Side-chain swaps in a nanobody against a bAvd-like protein

The target is a bAvd-like domain-containing protein from the Parcubacteria group.

Target sequence: MPVFIHLKELYISWHSKFYKFPKTSKFSIGTKIDSLFVYSIEQVSLANITYNIEKLGHIKIALSSIDTLKVFLQIAWELGLVETKHYSELSEKIDVVGKMLGGWYGQTLKQNSPAKAREK

Starting nanobody, numbered sequentially along the chain: QVQLVESGGGLVQAGGSLRLSCAASGATGIMDLMTWFRQAPGKEREFVAAVGEDGDETTYLPSVKGRFTISRDNAKNTVYLQMSSLKPEDTAVYYCGGLLITRTERPVARFYWGQGTQVTVSS

Structure prediction before any mutation:
């Protein structure tokens, strides 16, 4: 799934710089950003194995996580923790991921053939 | 224990109107998305309409656009489907659906289905 690959690549790029954060930032904003990346990947993975309409929850949680992640990345950049070039690269790819998730959400919602997911 | 209960179904002549309601009980917050699906005998369940939590984001099955209107009342945690210019092909069991995402540090999503309400459009 393309969105999973994009998220994985983003996380690897982020992680390559995260462990070098000063202690005061690493265990605060750094951990928060790292957790949002991991959570987004988790939710995309769950959406991939979930049937039809029930994917929507996982996709929407991933979208919300990505939006929050972008806010904290901007703050980290303003604090001088993330270099401008790296921030620009991450921000651009996060926007692509957001568009992919939004498209996936809409497609999942509008699917007419049967969301024959098991009714519980 | 969230429950969705549909009402307002019935028998109506072609060209007529019905208003379906679906009340959510047991939810601790506003549903992130509320939907209507329908299933005719021998056919698969199909999407009819959806509305976002703000009430402004609506989506419709093309064949019902202009005839059906989805709306919601968040104070009552209720979604409505106003159906007009009904056709025999609209005959189906109509199911309410709702997506609830918890408002915690680690959100969890649940999608709930109602038991359905029968709509029959006679010619």
């Amino acid at each position: 799934m393309p969105v999973f690959i994009h998220l994985k690549e983003l996380y690897i790029s982020w992680h390559s710089k995260f462990y070098k954060f000063p202690k005061t930032s690493k265990f605060s904003i750094g951990t928060k950003i790292d957790s949002l990346f991991v959570y987004s990947i988790e939710q995309v993975s769950l959406a991939n194995i979930t049937y039809n309409i029930e994917k929507l929850g996982h996709i929407k949680i991933a979208l919300s996580s990505i939006d929050t992640l972008k806010v904290f990345l901007q703050i980290a950049w303003e604090l001088g923790l993330v270099e401008t070039k790296h921030y620009s690269e991450l921000s651009e790819k996060i926007d692509v991921v957001g568009k992919m998730l939004g498209g996936w959400y809409g497609q999942t919602l509008k699917q007419n053939s049967p969301a024959k997911a098991r009714e519980k | 224990q969230v429950q969705l209960v549909e009402s307002g179904g019935g028998l109506v002549q072609a060209g007529g109107s019905l208003r379906l309601s679906c009340a959510a009980s047991g939810a601790t917050g506003i549903m992130d998305l509320m939907t209507w699906f329908r299933q005719a005998p021998g056919k698969e369940r199909e999407f009819v309409a959806a509305v976002g939590e703000d009430g402004d984001e609506t989506t419709y099955l093309p064949s019902v656009k202009g005839r059906f209107t989805i709306s919601r009342d968040n104070a009552k945690n209720t979604v409505y489907l106003q159906m007009s210019s009904l056709k025999p092909e609209d005959t189906a069991v109509y199911y309410c659906g709702g997506l609830l995402i918890t408002r915690t540090e680690r959100p969890v999503a649940r999608f709930y289905w109602g038991q359905g309400t029968q709509v029959t459009v006679s010619s």

Every structure and outcome here is a computed prediction, with no laboratory measurement behind it.

1. L99→E replaces a binder CDR3 leucine that rests against target L56 and G57. Taken on its own, the swap is predicted to disfavor binding strongly, and the parent sequence stands. No reliable complex emerges, probably because burying a carboxylate against this nonpolar patch is costly.

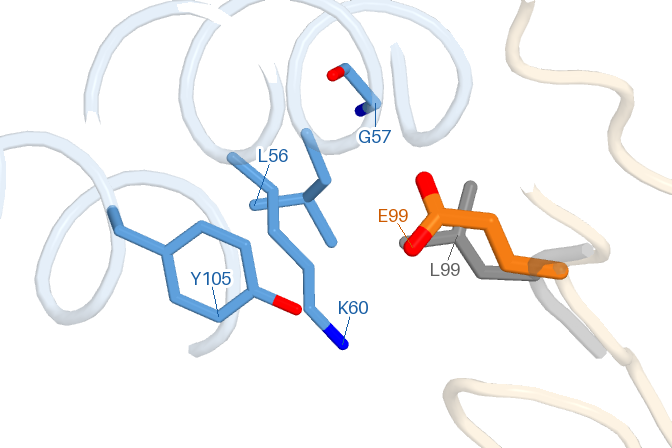
L99→E with target L56, G57, K60 and Y105, showing the old side chain in gray, the new in orange and the target residues in blue. Dashes in these pictures mark polar contacts in a single prediction; the text follows the consensus of the predictions, so the two can differ.

2. A109→W enlarges the CDR3 alanine that lies on target G57. The mutant is a weaker predicted binder than the parent sequence and is dropped. Its placement is uncertain. Glycine lets a partner approach the helix closely, and an indole may be too large for that gap.

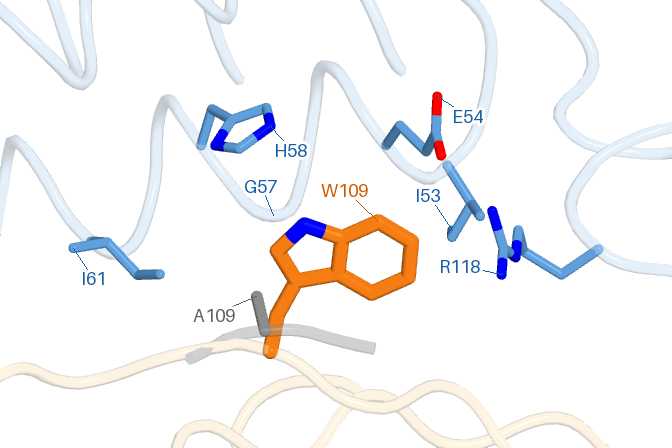
A109→W with target I53, E54, G57, H58, I61 and R118.

3. P107→K alters a CDR3 proline that touches target Y39 and I61 and hydrogen-bonds to Y39 through its backbone. The mutant is expected to associate about as readily as the parent sequence, which is retained. Lysine keeps the backbone bond and the I61 contact, while trading Y39 packing for a hydrogen bond to target S64, apparently an even exchange.

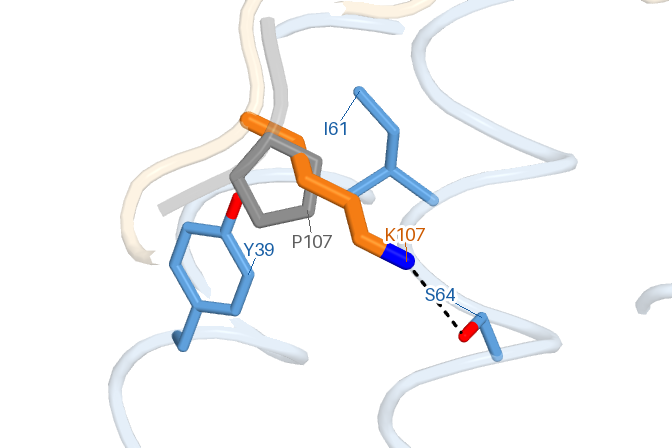
P107→K with target Y39, I61 and S64.

4. L99→I puts an isomer in place of the leucine on target L56 and G57. Think of it as a large downgrade to predicted binding, and it is discarded. The nanobody finds no dependable position. Since both residues are hydrophobic, the site seems to discriminate by shape, with isoleucine branching too near the backbone.

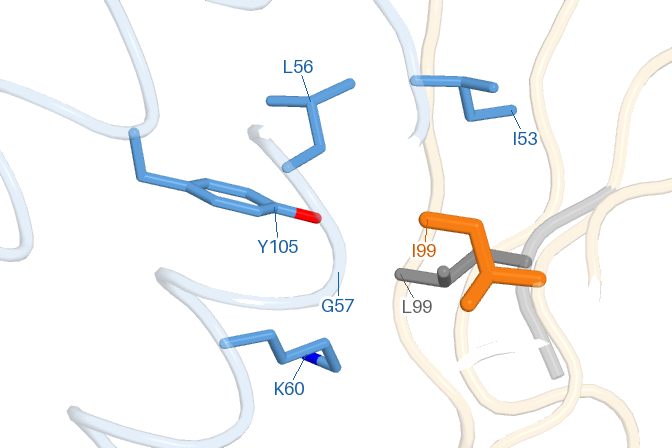
L99→I with target I53, L56, G57, K60 and Y105.

5. D32→E/I101→V/F111→P changes a CDR1 aspartate that grazes target K60, a CDR3 isoleucine on target K60 and I61, and a CDR3 phenylalanine on target I53. Together, the swaps are predicted to disfavor binding strongly, and none is kept. The complex is poorly defined. Lost nonpolar surface is a plausible cause, though no single swap can be blamed.

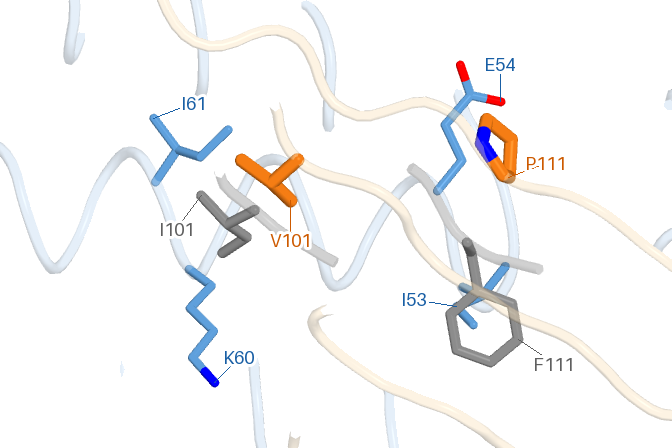
I101→V and F111→P with target I53, E54, K60 and I61.

6. L33→N replaces the CDR1 leucine that meets target L109. The mutant is a far weaker predicted binder than the parent sequence and is set aside. It has no convincing binding mode, which suggests that a polar amide cannot stand in for leucine against leucine.

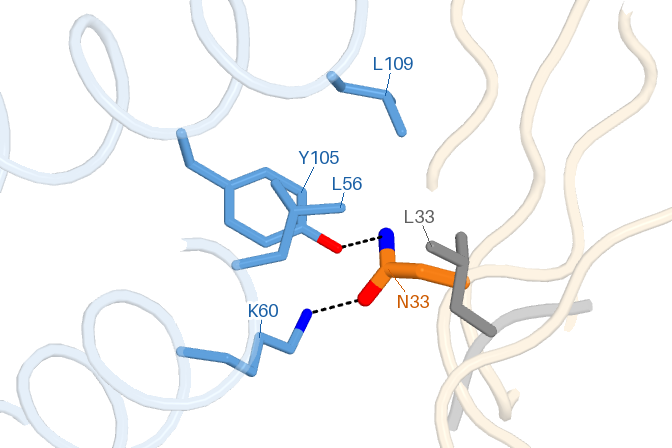
L33→N with target L56, K60, Y105 and L109.

7. L99→W/P107→K/F111→L alters three CDR3 contacts, respectively with target L56 and G57, Y39 and I61, and I53. The mutant is expected to associate far less readily than the parent sequence and goes no further. Its contacts cannot be assigned. Because P107→K alone is neutral, suspicion falls on the bulky tryptophan, the lost phenyl ring, or both.

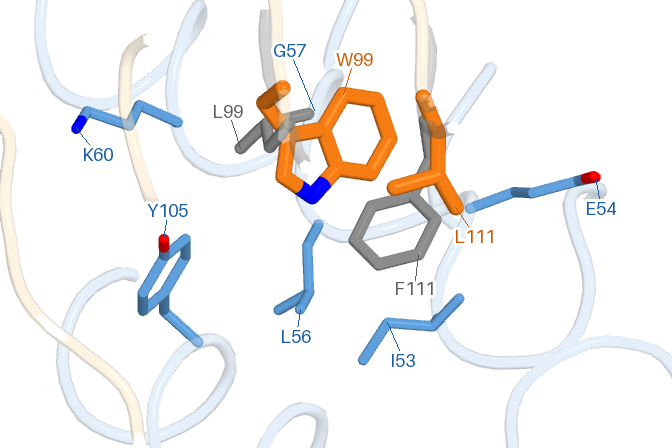
L99→W and F111→L with target I53, E54, L56, G57, K60 and Y105.

8. I101→H exchanges the isoleucine lying against target K60 and I61. This is a downgrade to predicted binding, so isoleucine stays. No trustworthy complex results. A flat, polar imidazole probably makes a poor partner for the hydrocarbon portions of those target side chains.

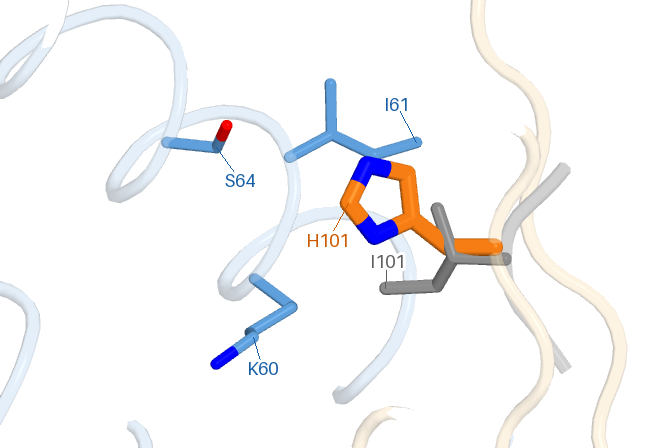
I101→H with target K60, I61 and S64.

9. A109→P returns to the alanine on target G57. Taken on its own, the swap is predicted to favor binding, and this mutant becomes the parent sequence. Proline touches target G57, H58 and I61. Binder D32 gains a backbone hydrogen bond to target K60, while binder P107 loses its bond and packing with target Y39. The compact ring likely fills space where tryptophan would crowd, and may also stiffen CDR3.

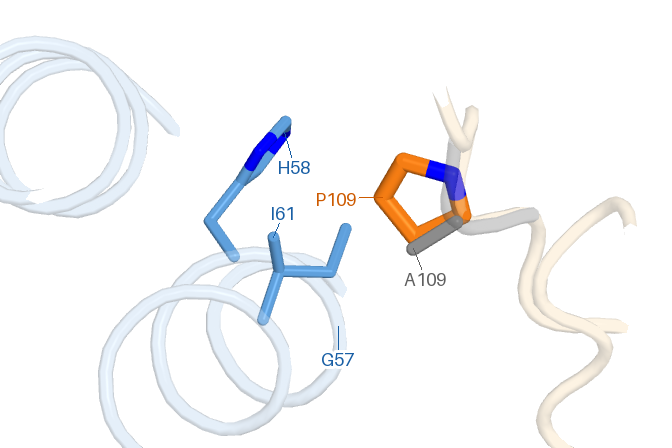
A109→P with target G57, H58 and I61.

10. L33→Y enlarges a leucine that now only brushes target L56, Y105 and L109. The mutant is a far weaker predicted binder than the parent sequence and is rejected. It cannot be placed with confidence. Light contact need not mean that there is room for an aromatic ring.

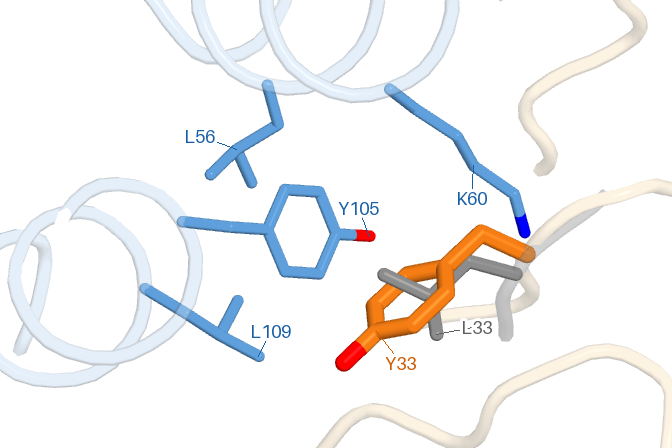
L33→Y with target L56, K60, Y105 and L109.

11. D32→L/I101→W/P107→Q replaces the aspartate with the backbone bond to target K60, the isoleucine on target K60 and I61, and a proline on I61. The mutant is expected to associate far less readily, leaving the parent sequence unchanged. Its geometry is unresolved. Crowding by tryptophan or loss of an acid near the lysine could contribute, but the effects cannot be separated.

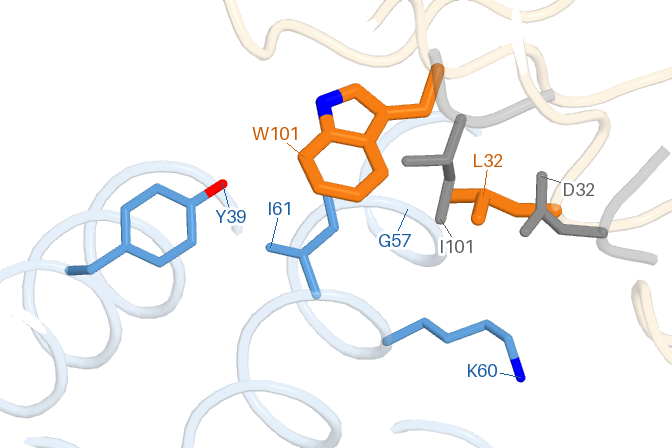
I101→W and D32→L with target Y39, G57, K60 and I61.

12. L33→W installs the largest side chain where leucine skims target L56, Y105 and L109. Think of it as a large downgrade to predicted binding, so leucine remains. No credible complex forms. With asparagine and tyrosine also disfavored, the position seems to need a moderately sized aliphatic group.

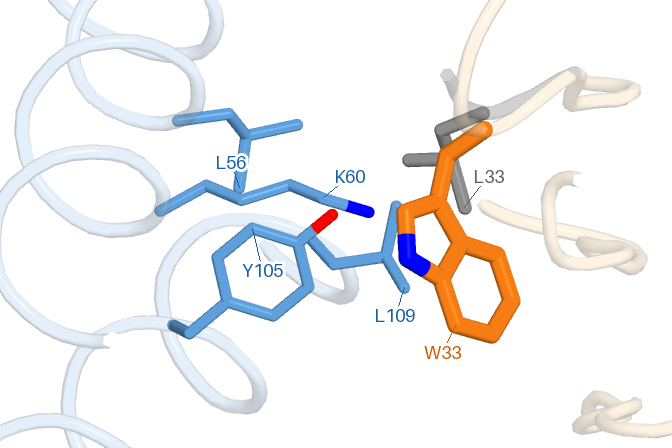
L33→W laid onto the parent sequence's pose, with target L56, K60, Y105 and L109.

13. T35→I changes a CDR1 threonine in faint contact with target L109. By itself, the swap is predicted to disfavor binding and is not kept. Isoleucine reaches target I53, and binder T59 and F111 gain packing against target L109 and E54, respectively, but binder D32 loses its backbone bond to target K60. The extra bulk may nudge the interface at a cost that the new contacts do not repay.

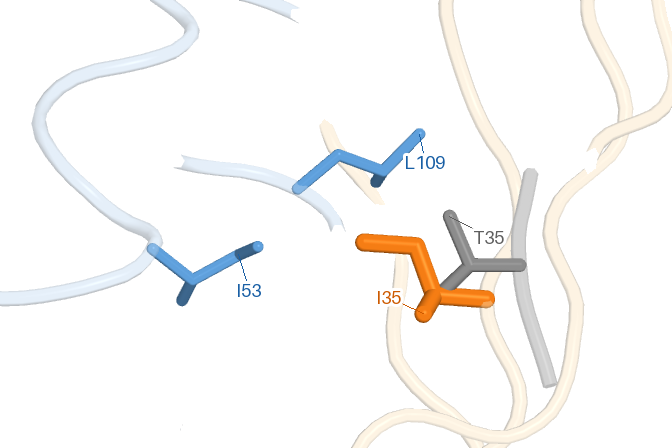
T35→I with target I53 and L109.

14. G52→E adds a side chain to a CDR2 glycine that has no lasting target contact. The mutant is a stronger predicted binder and takes over as the parent sequence. Glutamate forms a salt bridge with target K60, and both hydrogen-bonds to and lies against target Y105. The gain probably comes from a carboxylate finding a positive charge and a hydrogen-bond donor together.

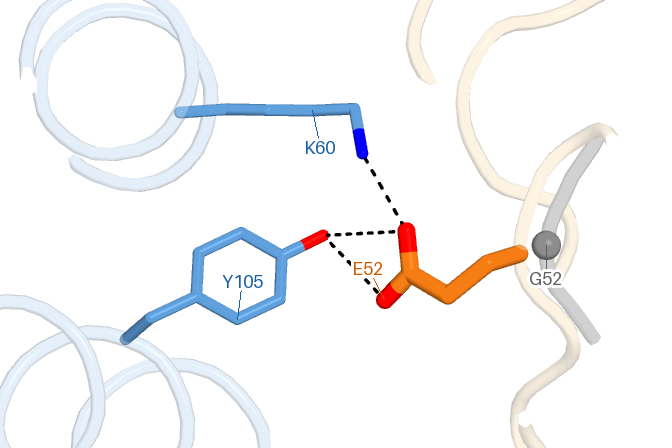
G52→E with target K60 and Y105.

15. T35→A/P107→V/V108→P changes the threonine grazing target L109, a proline now grazing target Y39 and I61, and a CDR3 valine with no regular partner. The mutant is expected to associate more readily, and all three swaps enter the parent sequence. None of the new residues holds a target contact. Instead, binder L33 settles against target Y105 and L109 and binder I101 reaches target G57, while binder F37 and A50 lose their packing with target I53 and L109, respectively. The benefit looks indirect, perhaps through loop shape, and cannot be assigned to one swap.

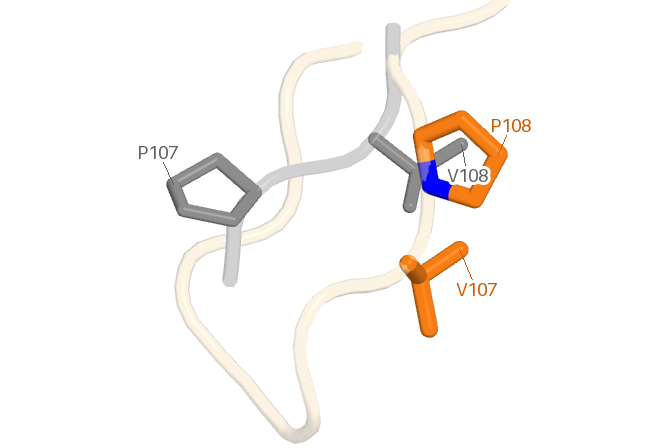
P107→V and V108→P, with the old binder laid onto the new pose.

16. A50→P/L99→Q/P109→A alters a CDR2 alanine at the edge of target L109, the leucine on target L56 and G57, and the proline on target G57, H58 and I61. The set is a large downgrade to predicted binding and is discarded. The nanobody shifts: its P50 brushes target Y105, its Q99 lies against target E54 and hydrogen-bonds to the backbone of E54 and G57, and its A109 makes a backbone bond to target H58. Binder D32 moves from target K60 to I61, binder L33 moves from target L109 to L56 and G57, and binder F47 leaves target K110. The new polar bonds seem not to compensate for the disrupted packing.

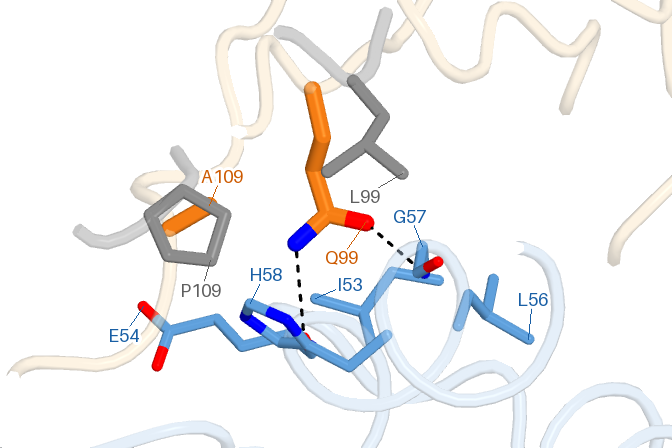
L99→Q and P109→A with target I53, E54, L56, G57 and H58, the old binder laid onto the new pose.

17. E53→L replaces a CDR2 glutamate that forms a salt bridge with target K60. Taken on its own, the swap is predicted to be roughly binding-neutral, and the parent sequence is retained. Leucine finds no steady partner, and binder I101 loses contact with target G57. The bridge may be dispensable because binder E52 already pairs with the same lysine.

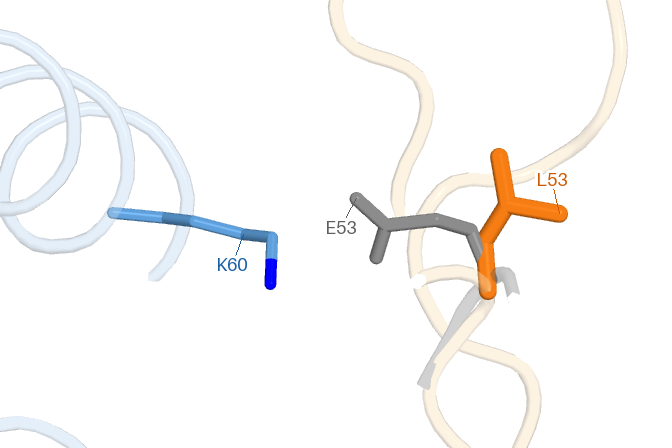
E53→L with target K60.

18. I101→P/R106→K/F111→N changes the isoleucine on target G57, K60 and I61, a CDR3 arginine now without a stable contact, and the phenylalanine that covers target I53 and L56 and makes a backbone bond to target E54. The mutant is a far weaker predicted binder than the parent sequence and is dropped. No dependable complex remains, plausibly because two hydrophobic contacts are disturbed at once, though the individual effects are unknown.

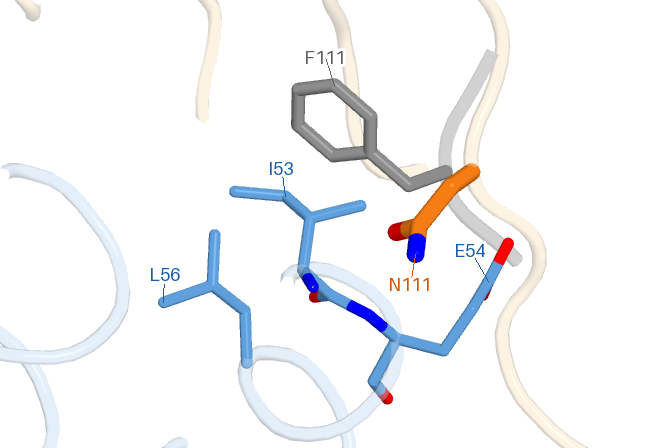
F111→N laid onto the parent sequence's pose, with target I53, E54 and L56.

The best design overall is mutant 15, which carries T35→A/G52→E/P107→V/V108→P/A109→P. Its interface is modelled with confidence, and its predicted binding is far better than that of the starting nanobody.

Final sequence: QVQLVESGGGLVQAGGSLRLSCAASGATGIMDLMAWFRQAPGKEREFVAAVEEDGDETTYLPSVKGRFTISRDNAKNTVYLQMSSLKPEDTAVYYCGGLLITRTERVPPRFYWGQGTQVTVSS

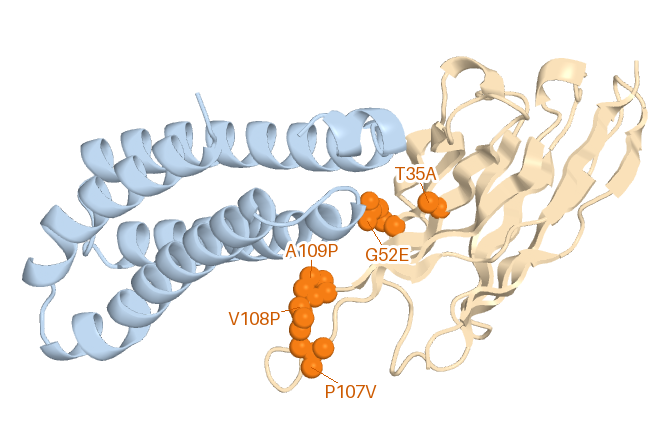
The whole final complex, with the target in pale blue, the binder in pale orange and the side chains that differ from the start as orange spheres.

The predictions favor a binder that lays closely fitting nonpolar side chains along the target helix from I53 to I61. In CDR3, that means leucine at 99 against target L56 and G57, isoleucine at 101 against target G57, K60 and I61, and a compact proline at 109 against target G57, H58 and I61. Binder F111 covers target I53 and L56 and seems worth keeping, although it is only changed alongside other swaps. A second patch pairs binder L33 with target Y105 and L109, and framework F47 with target L109 and K110.

Charge is favored where it has a partner, most clearly a glutamate at binder position 52 that links target K60 and Y105. The neighboring acid at binder position 53 appears optional, and position 107 tolerates change. On the binder, the predictions disfavor an acid or β-branching at 99, histidine at 101, tryptophan at 109, isoleucine at 35, and asparagine or large aromatics at 33.